# Substitutions in a minibinder against a TolC family protein

The target is a TolC family protein, possibly a single domain of it: MSGEARQEGGAVPSPLPALSADALRAASAEVIRATAELERSARVLAEVRFELDTQEAERIAAGIEGKNESERKANLRLQLSEKYAELSGAEIGAAGARADLDIAKVRLDCLRFQLRLLEVQAGGRA

The starting binder is: QRSPAEIIEYSKIRKIIKEALSGFLSPEDLEELFRDMDEDFNKGPSVKTILKRRLDEEIERIARRR

The two are predicted to dock like this:
């Protein structure tokens, strides 16, 4: 049992922290972390797709039962149901990682906007 | 064309921006920003492209007022 289970069901992003050097560093670090996770998730997805494509080709070459193309397609999906489920999970994981990265970038951009606005309001033009 | 997933993601991002900027922009400036962003979203650019362009433009608009 872990505290991570409380965040699993569509975690709500933490409120944006007050502007500070620490907040900017933390937001930048989160973009880096989320980028690495997306890259990992995308690699897993590509590997699962390749393995599924390979197994489909092997089953087709071996011959699939069925009176017509629709029936043969349905039988192929049944034979590879665990691999199709694995593909779906990898797709969901990669989509989630993409969304997390997008949110991390937005949070960093908001902090940068706040800094730029304060600079403009201070009248730093000479 | 926006997929349902893109619409949901945009909605979440829009809320984050509203919360982050409501103490820094007037209600009128915030409404104008979102009107422009919503228009762009309907036209097809990525959310990242929309955000960078519109935030940069908002800074310039505010700077010109001073």
């Amino acid at each position: 049992m872990s505290g991570e289970a409380r965040q699993e069901g569509g975690a709500v992003p933490s409120p944006l922290p007050a502007l500070s050097a620490d907040a900017l560093r933390a937001a930048s670090a989160e973009v880096i972390r989320a980028t690495a996770e997306l890259e990992r998730s995308a690699r897993v997805l590509a590997e699962v797709r390749f393995e599924l494509d390979t197994q489909e080709a092997e089953r087709i070459a071996a011959g699939i039962e069925g009176k017509n193309e629709s029936e043969r397609k349905a039988n192929l999906r049944l034979q590879l149901s665990e691999k199709y489920a694995e593909l779906s999970g990898a797709e969901i994981g990669a989509a989630g990682a993409r969304a997390d990265l997008d949110i991390a970038k937005v949070r960093l951009d908001c902090l940068r906007f706040q800094l730029r606005l304060l600079e403009v309001q201070a009248g730093g033009r000479a | 064309q926006r997929s349902p997933a893109e619409i949901i993601e945009y909605s979440k991002i829009r809320k984050i921006i509203k919360e982050a900027l409501s103490g820094f922009l007037s209600p009128e400036d915030l409404e104008e920003l979102f009107r422009d962003m919503d228009e762009d979203f309907n036209k097809g650019p990525s959310v990242k492209t929309i955000l960078k362009r519109r935030l940069d433009e908002e800074i310039e608009r505010i700077a010109r007022r001073r």

Every structure and every effect on binding described here comes from computational prediction, not from measurement.

## Candidate 1

How does the starting binder respond to p.Ile16Glu, p.Leu25Glu, p.Leu51Ile and p.Lys52Arg together?

Predicted binding is far weaker, and no reliable complex emerges. In the parent, binder Ile16, Leu25 and Leu51 rest on target Ile103, Phe113 and Val106, respectively, while Lys52 has no consistent partner. Putting carboxylates against hydrophobic side chains may be costly, but no single substitution can be blamed.

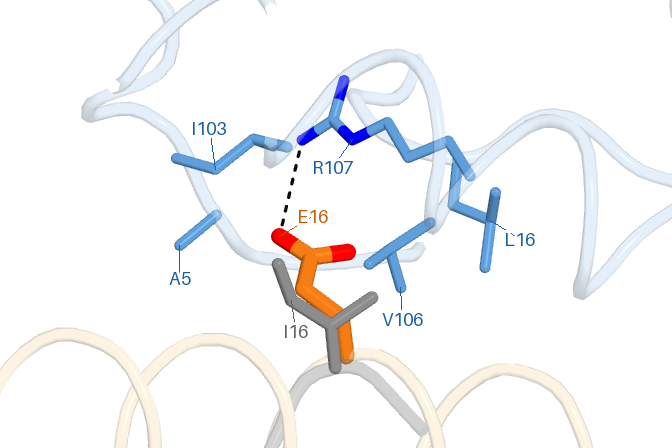
The p.Ile16Glu site near target Ile103, Val106 and Arg107, with the old side chain gray, the new one orange and target residues blue. Here and below, any dashes link polar atoms that lie close in one sampled model; the text follows the consensus of the predictions, so the two can differ.

## Candidate 2

What does p.Glu58Met do in the binder's third helix?

It is predicted to improve binding and is carried forward. Both side chains lie against target Phe113, but uncharged methionine probably suits an aromatic face better than glutamate does. Elsewhere, binder Ala63 gains contact with target Val120, and binder Leu51 leaves target Val106.

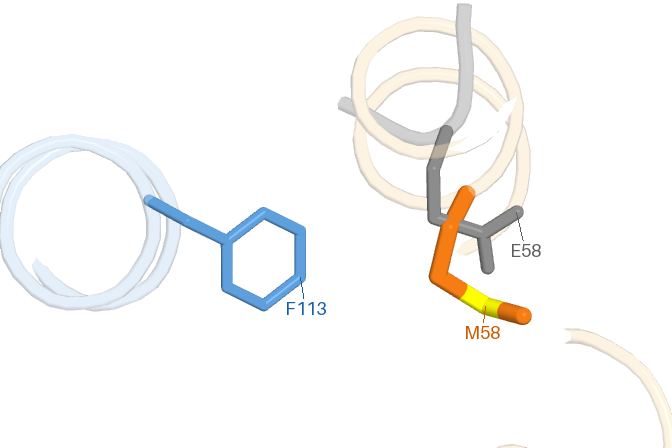
The p.Glu58Met substitution beside target Phe113.

## Candidate 3

What follows from combining p.Ile13Met, p.Leu21Ile, p.Asp56Tyr and p.Ile59Leu?

The calculation disfavors the set. Binder Met13 extends beyond target Val106 to Asp102 and Ile103, positions 21 and 59 keep their partners, and binder Lys48 gains a salt bridge to target Asp102. However, binder Tyr56 gives up the salt bridge to target Arg116, and Met58 loses target Phe113. These losses may outweigh the gains.

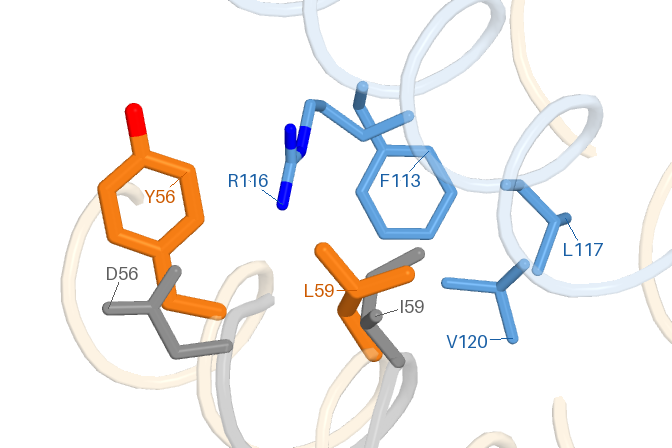
The p.Ile59Leu and p.Asp56Tyr sites with target Phe113, Arg116, Leu117 and Val120.

## Candidate 4

How does the parent fare with p.Ile16Thr, p.Ala20Leu, p.Leu21Asp and p.Leu25Tyr?

They are predicted to impair binding severely, leaving the binder without a dependable position. In the parent, binder Ala20 sits against target Cys110, its backbone hydrogen-bonded to target Gln114, so leucine may be too bulky there. Binder Leu21 and Leu25 both cover target Phe113, a plausibly poor neighbor for aspartate. These effects are not separated.

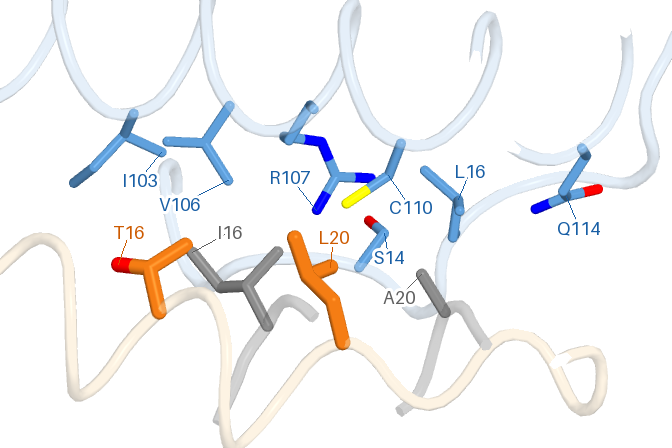
The p.Ile16Thr and p.Ala20Leu sites near target Ile103, Val106, Cys110 and Gln114.

## Candidate 5

What is the effect of p.Ile13Val, p.Phe24Leu, p.Leu25Met and p.Asp56Asn?

Predicted binding is much weaker, with no trustworthy arrangement of the chains. Though each looks conservative, together they shorten the binder side chain on target Val106, remove the ring against target Gln114 and Leu117, alter a partner of target Phe113 and neutralize the charge facing target Arg116. Small costs may accumulate.

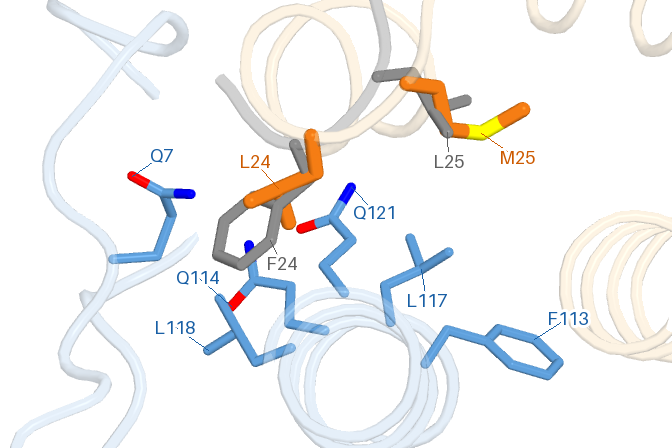
The p.Phe24Leu and p.Leu25Met sites with target Phe113, Gln114, Leu117 and Leu118.

## Candidate 6

What happens with p.Ile13Met, p.Leu21Gln, p.Leu55Arg and p.Ile59Thr?

This candidate is strongly disfavored, and the calculation cannot place it with confidence. The parent's Leu21, Leu55 and Ile59 all touch target Phe113. Making them polar or charged at once probably dismantles the hydrophobic enclosure around that ring.

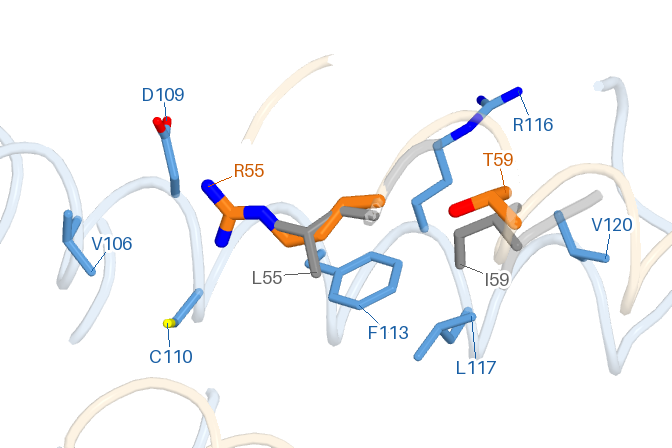
The p.Ile59Thr and p.Leu55Arg sites around target Asp109, Phe113, Arg116 and Leu117.

## Candidate 7

What does p.Ile13His do in the binder's first helix?

Predicted binding is essentially unchanged, so the parent stays. Binder Ile13 touches target Val106, whereas histidine also reaches target Asp102 and Ile103. Its wider reach may merely offset its greater polarity.

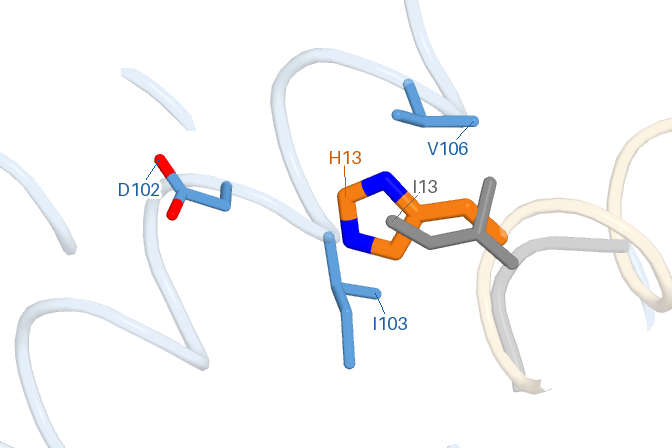
The p.Ile13His substitution with target Asp102, Ile103 and Val106.

## Candidate 8

How does p.Phe24Trp, in the loop after that helix, compare with the parent?

The calculation favors it, and it becomes the new parent. Binder Trp24 keeps phenylalanine's contacts with target Gln114 and Leu117 and adds target Leu118. The larger indole ring likely covers this leucine-rich surface more fully.

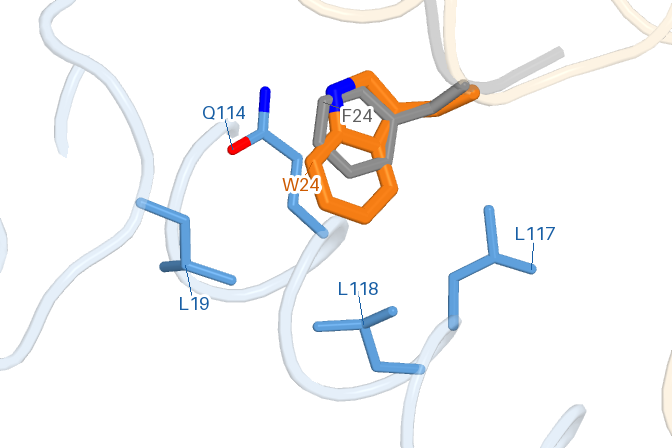
The p.Phe24Trp substitution beside target Leu19, Gln114, Leu117 and Leu118.

## Candidate 9

What if the same position receives p.Trp24Tyr?

Predicted binding is far weaker, and tryptophan is retained. Binder Tyr24 still touches target Gln114, Leu117 and Leu118, so the contacts alone do not explain the drop. Possibly its ring covers less surface while its hydroxyl sits poorly among leucines.

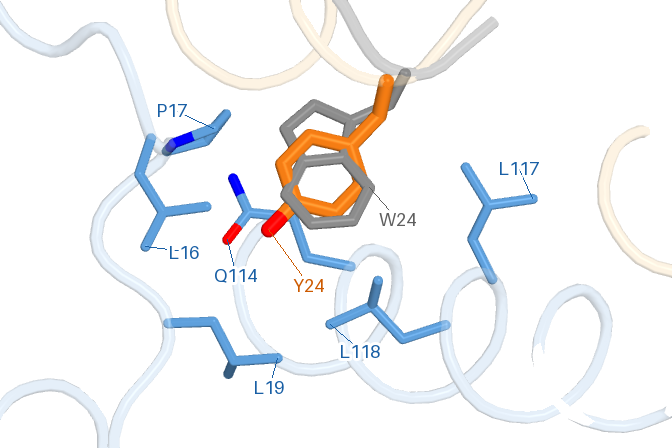
The p.Trp24Tyr substitution with target Leu16, Pro17, Gln114, Leu117 and Leu118.

## Candidate 10

What results from p.Glu9Pro, p.Ile16Asp, p.Leu55Tyr and p.Arg66Tyr?

The combination is predicted to impair binding greatly, and no convincing complex forms. Removing binder Glu9 should ease repulsion from target Asp102, but proline can disrupt a helix. Binder Asp16 would also bring charge to target Ile103 and Val106. The roles of the tyrosines, replacing partners of target Phe113 and Gly124, remain unknown.

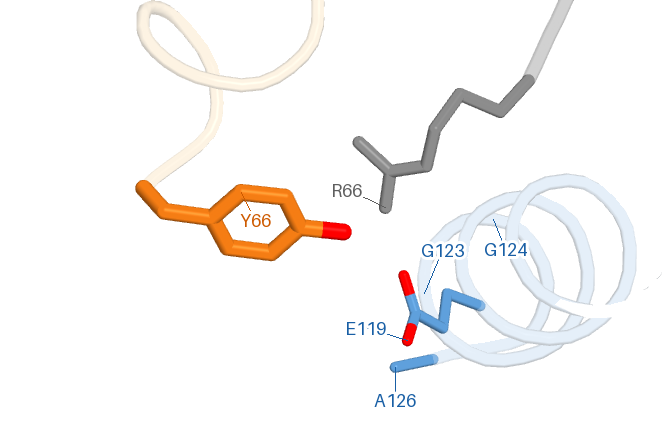
The p.Arg66Tyr site, overlaid on the parent's pose, near target Glu119, Gly123, Gly124 and Ala126.

## Candidate 11

How do p.Ile16Val, p.Leu55Phe, p.Ala63Arg and p.Arg66Leu perform together?

Predicted binding is stronger, and all four are carried forward. Binder Phe55 retains target Phe113 and adds Asp109 and Cys110. Binder Val16 keeps target Ile103 while trading Val106 for Arg107. Binder Arg63 maintains contact with target Val120, where binder Leu66 joins it, leaving target Gly124.

Elsewhere, binder Trp24 gains target Leu16 and Pro17, binder Glu9 touches target Asp102, and binder Ile62 loses target Leu117. Broader nonpolar packing is a plausible explanation, but the credit belongs to the set.

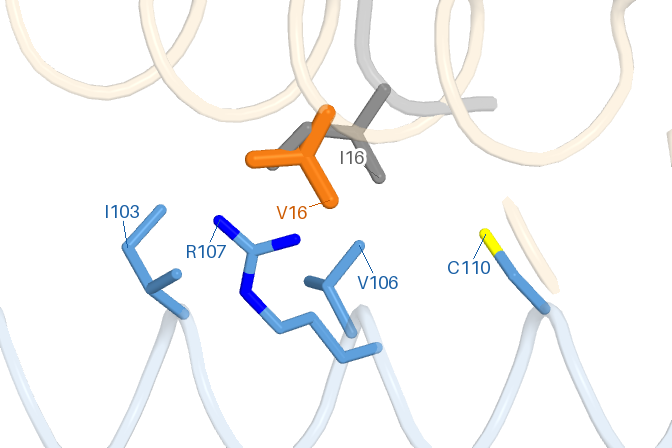
The p.Ile16Val substitution among target Ile103, Val106, Arg107 and Cys110.

## Candidate 12

What comes of p.Val16Ile, p.Ala20Gly, p.Ile59Val and p.Leu66Tyr?

The calculation strongly disfavors them. Binder Gly20 keeps the backbone hydrogen bond to target Gln114 but loses Cys110. Binder Ile16 loses target Arg107, Val59 and Leu25 both lose target Leu117, and Trp24 leaves target Leu16 and Ala18. Binder Tyr66 adds target Gln121, which apparently cannot compensate for the thinner central packing.

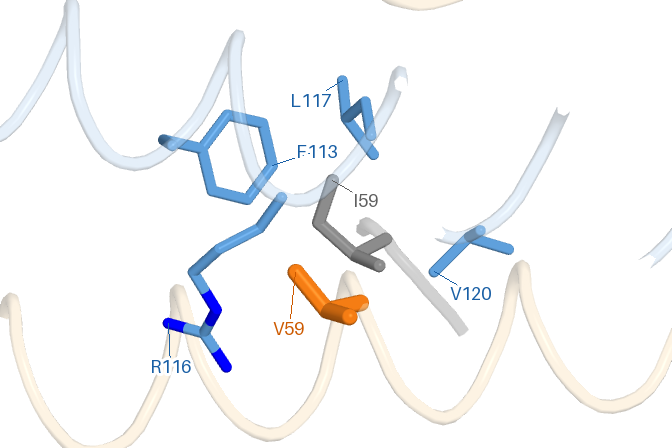
The p.Ile59Val substitution with target Phe113, Arg116, Leu117 and Val120.

## Candidate 13

What does p.Ile59Leu do alone?

It leaves predicted binding about level and is not adopted. Binder Leu59 keeps target Phe113, Arg116 and Leu117, while binder Ile62 replaces Leu25 as a neighbor of target Leu117. Either isomer seems to fill the site, suggesting that candidate 3 suffered from its other substitutions.

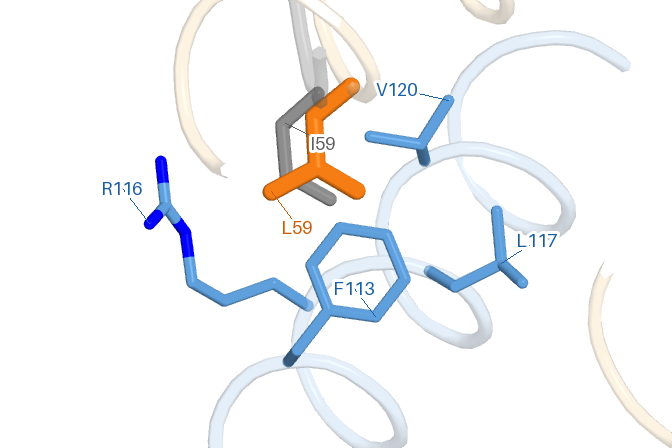
The p.Ile59Leu substitution against target Phe113, Arg116, Leu117 and Val120.

## Candidate 14

Where do p.Leu21Tyr, p.Gly23Ile, p.Trp24Val and p.Asp56Trp leave the design?

Predicted binding is far weaker, and the binder's placement becomes uncertain. The parent's Trp24 spans target Leu16 through Leu19 as well as Gln114, Leu117 and Leu118, a reach valine is unlikely to match. The partner charge for target Arg116 also disappears, and added bulk at binder positions 21 and 23 may contribute.

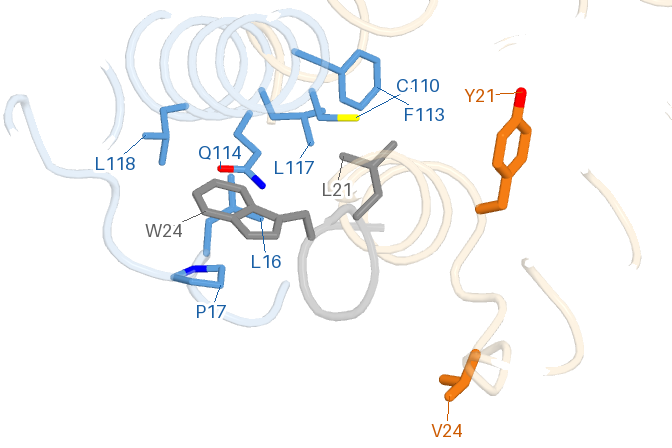
The p.Trp24Val and p.Leu21Tyr sites, overlaid on the parent's pose, near target Pro17, Phe113, Leu117 and Leu118.

## Candidate 15

What is the effect of p.Lys43Arg in the binder's second helix?

The calculation is indifferent, and the parent stands. Neither side chain holds a lasting contact with the target, and the positive charge is preserved.

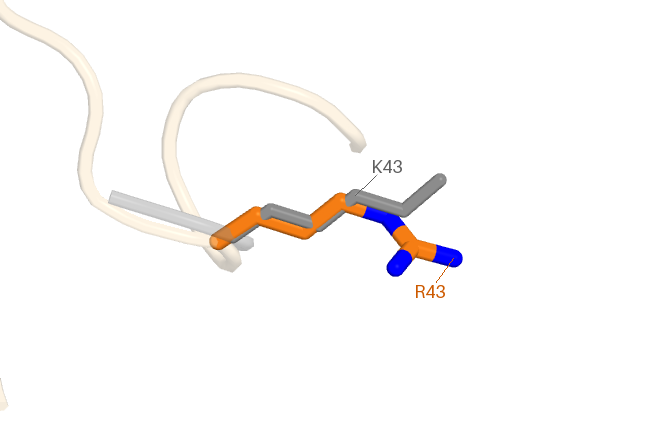
The p.Lys43Arg substitution, with no target residue near enough to draw.

## Candidate 16

What does the same exchange do in the first helix, as p.Lys12Arg?

Predicted binding hardly moves, so lysine remains. Binder Lys12 only grazes target Ile103, whereas arginine rests against it. This contact is probably too peripheral to matter.

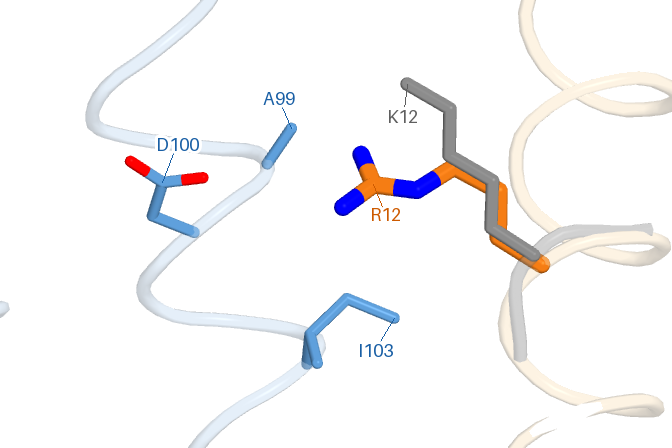
The p.Lys12Arg substitution near target Ala99, Asp100 and Ile103.

## Candidate 17

How does p.Lys12Val compare?

It is predicted neither to improve nor to impair binding, and is not kept. Binder Val12 also settles against target Ile103. Long charged and short nonpolar side chains fare alike here, suggesting a permissive position.

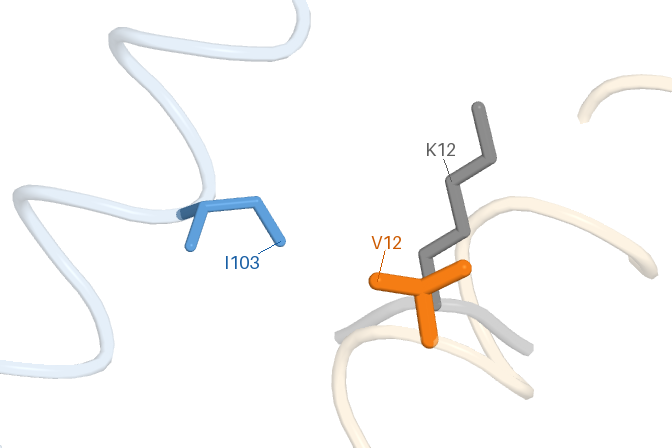
The p.Lys12Val substitution beside target Ile103.

## Candidate 18

What follows from p.Val16Thr?

Predicted binding is about the same, and valine stays. Binder Thr16 keeps target Arg107 and exchanges Ile103 for Val106, which binder Leu51 loses. Threonine's valine-like shape may explain the tolerance, and suggests that it was not the main problem in candidate 4.

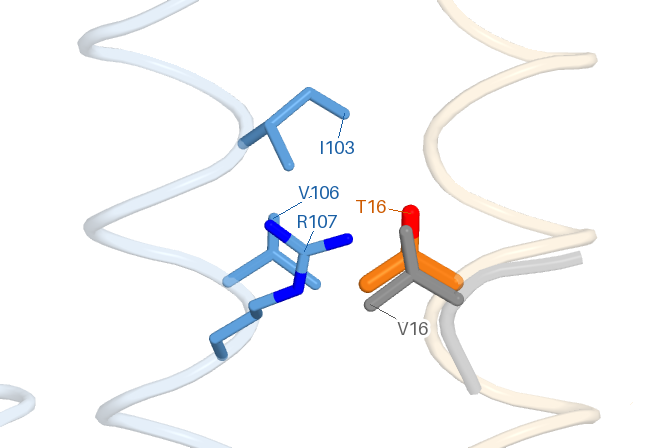
The p.Val16Thr substitution with target Ile103, Val106 and Arg107.

## What the predictions favor

The best design overall is candidate 11, with a confidently modelled interface and far stronger predicted binding than the start. It carries p.Ile16Val, p.Phe24Trp, p.Leu55Phe, p.Glu58Met, p.Ala63Arg and p.Arg66Leu.

Its sequence is: QRSPAEIIEYSKIRKVIKEALSGWLSPEDLEELFRDMDEDFNKGPSVKTILKRRFDEMIERIRRRL

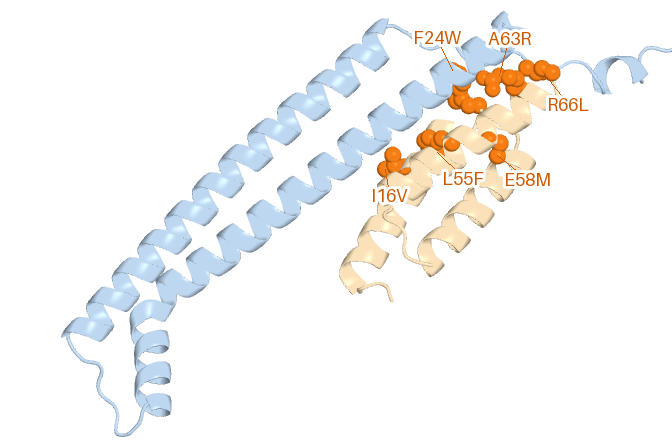
The final complex, with the target pale blue, the binder pale orange and side chains differing from the start as orange spheres.

The predictions favor nonpolar coverage of the target helix running from Ile103 to Val120. Target Phe113 is central, surrounded by binder Leu21, Leu25, Phe55, Met58 and Ile59. Methionine is preferred to glutamate at binder position 58, and isoleucine or leucine serves at 59. Binder position 24 favors tryptophan, which bridges target Leu117 and Leu118 and the target's Leu16 to Leu19 loop. Phenylalanine does less well there, and tyrosine much worse than tryptophan.

The best design also keeps binder Ile17 on target Val106 and Cys110, the small Ala20 against target Cys110, Asp56 paired with target Arg116, and Arg63 and Leu66 on target Val120. None of these is tested alone, so their individual value is uncertain. Binder positions 12, 13 and 16 allow some variety, including histidine at 13 and threonine at 16.

The calculations argue against sets of substitutions that bring charge onto the hydrophobic face, shrink the central side chains or remove the salt bridge to target Arg116. Extra contacts near the edge, such as those of binder position 12, bring no predicted gain by themselves.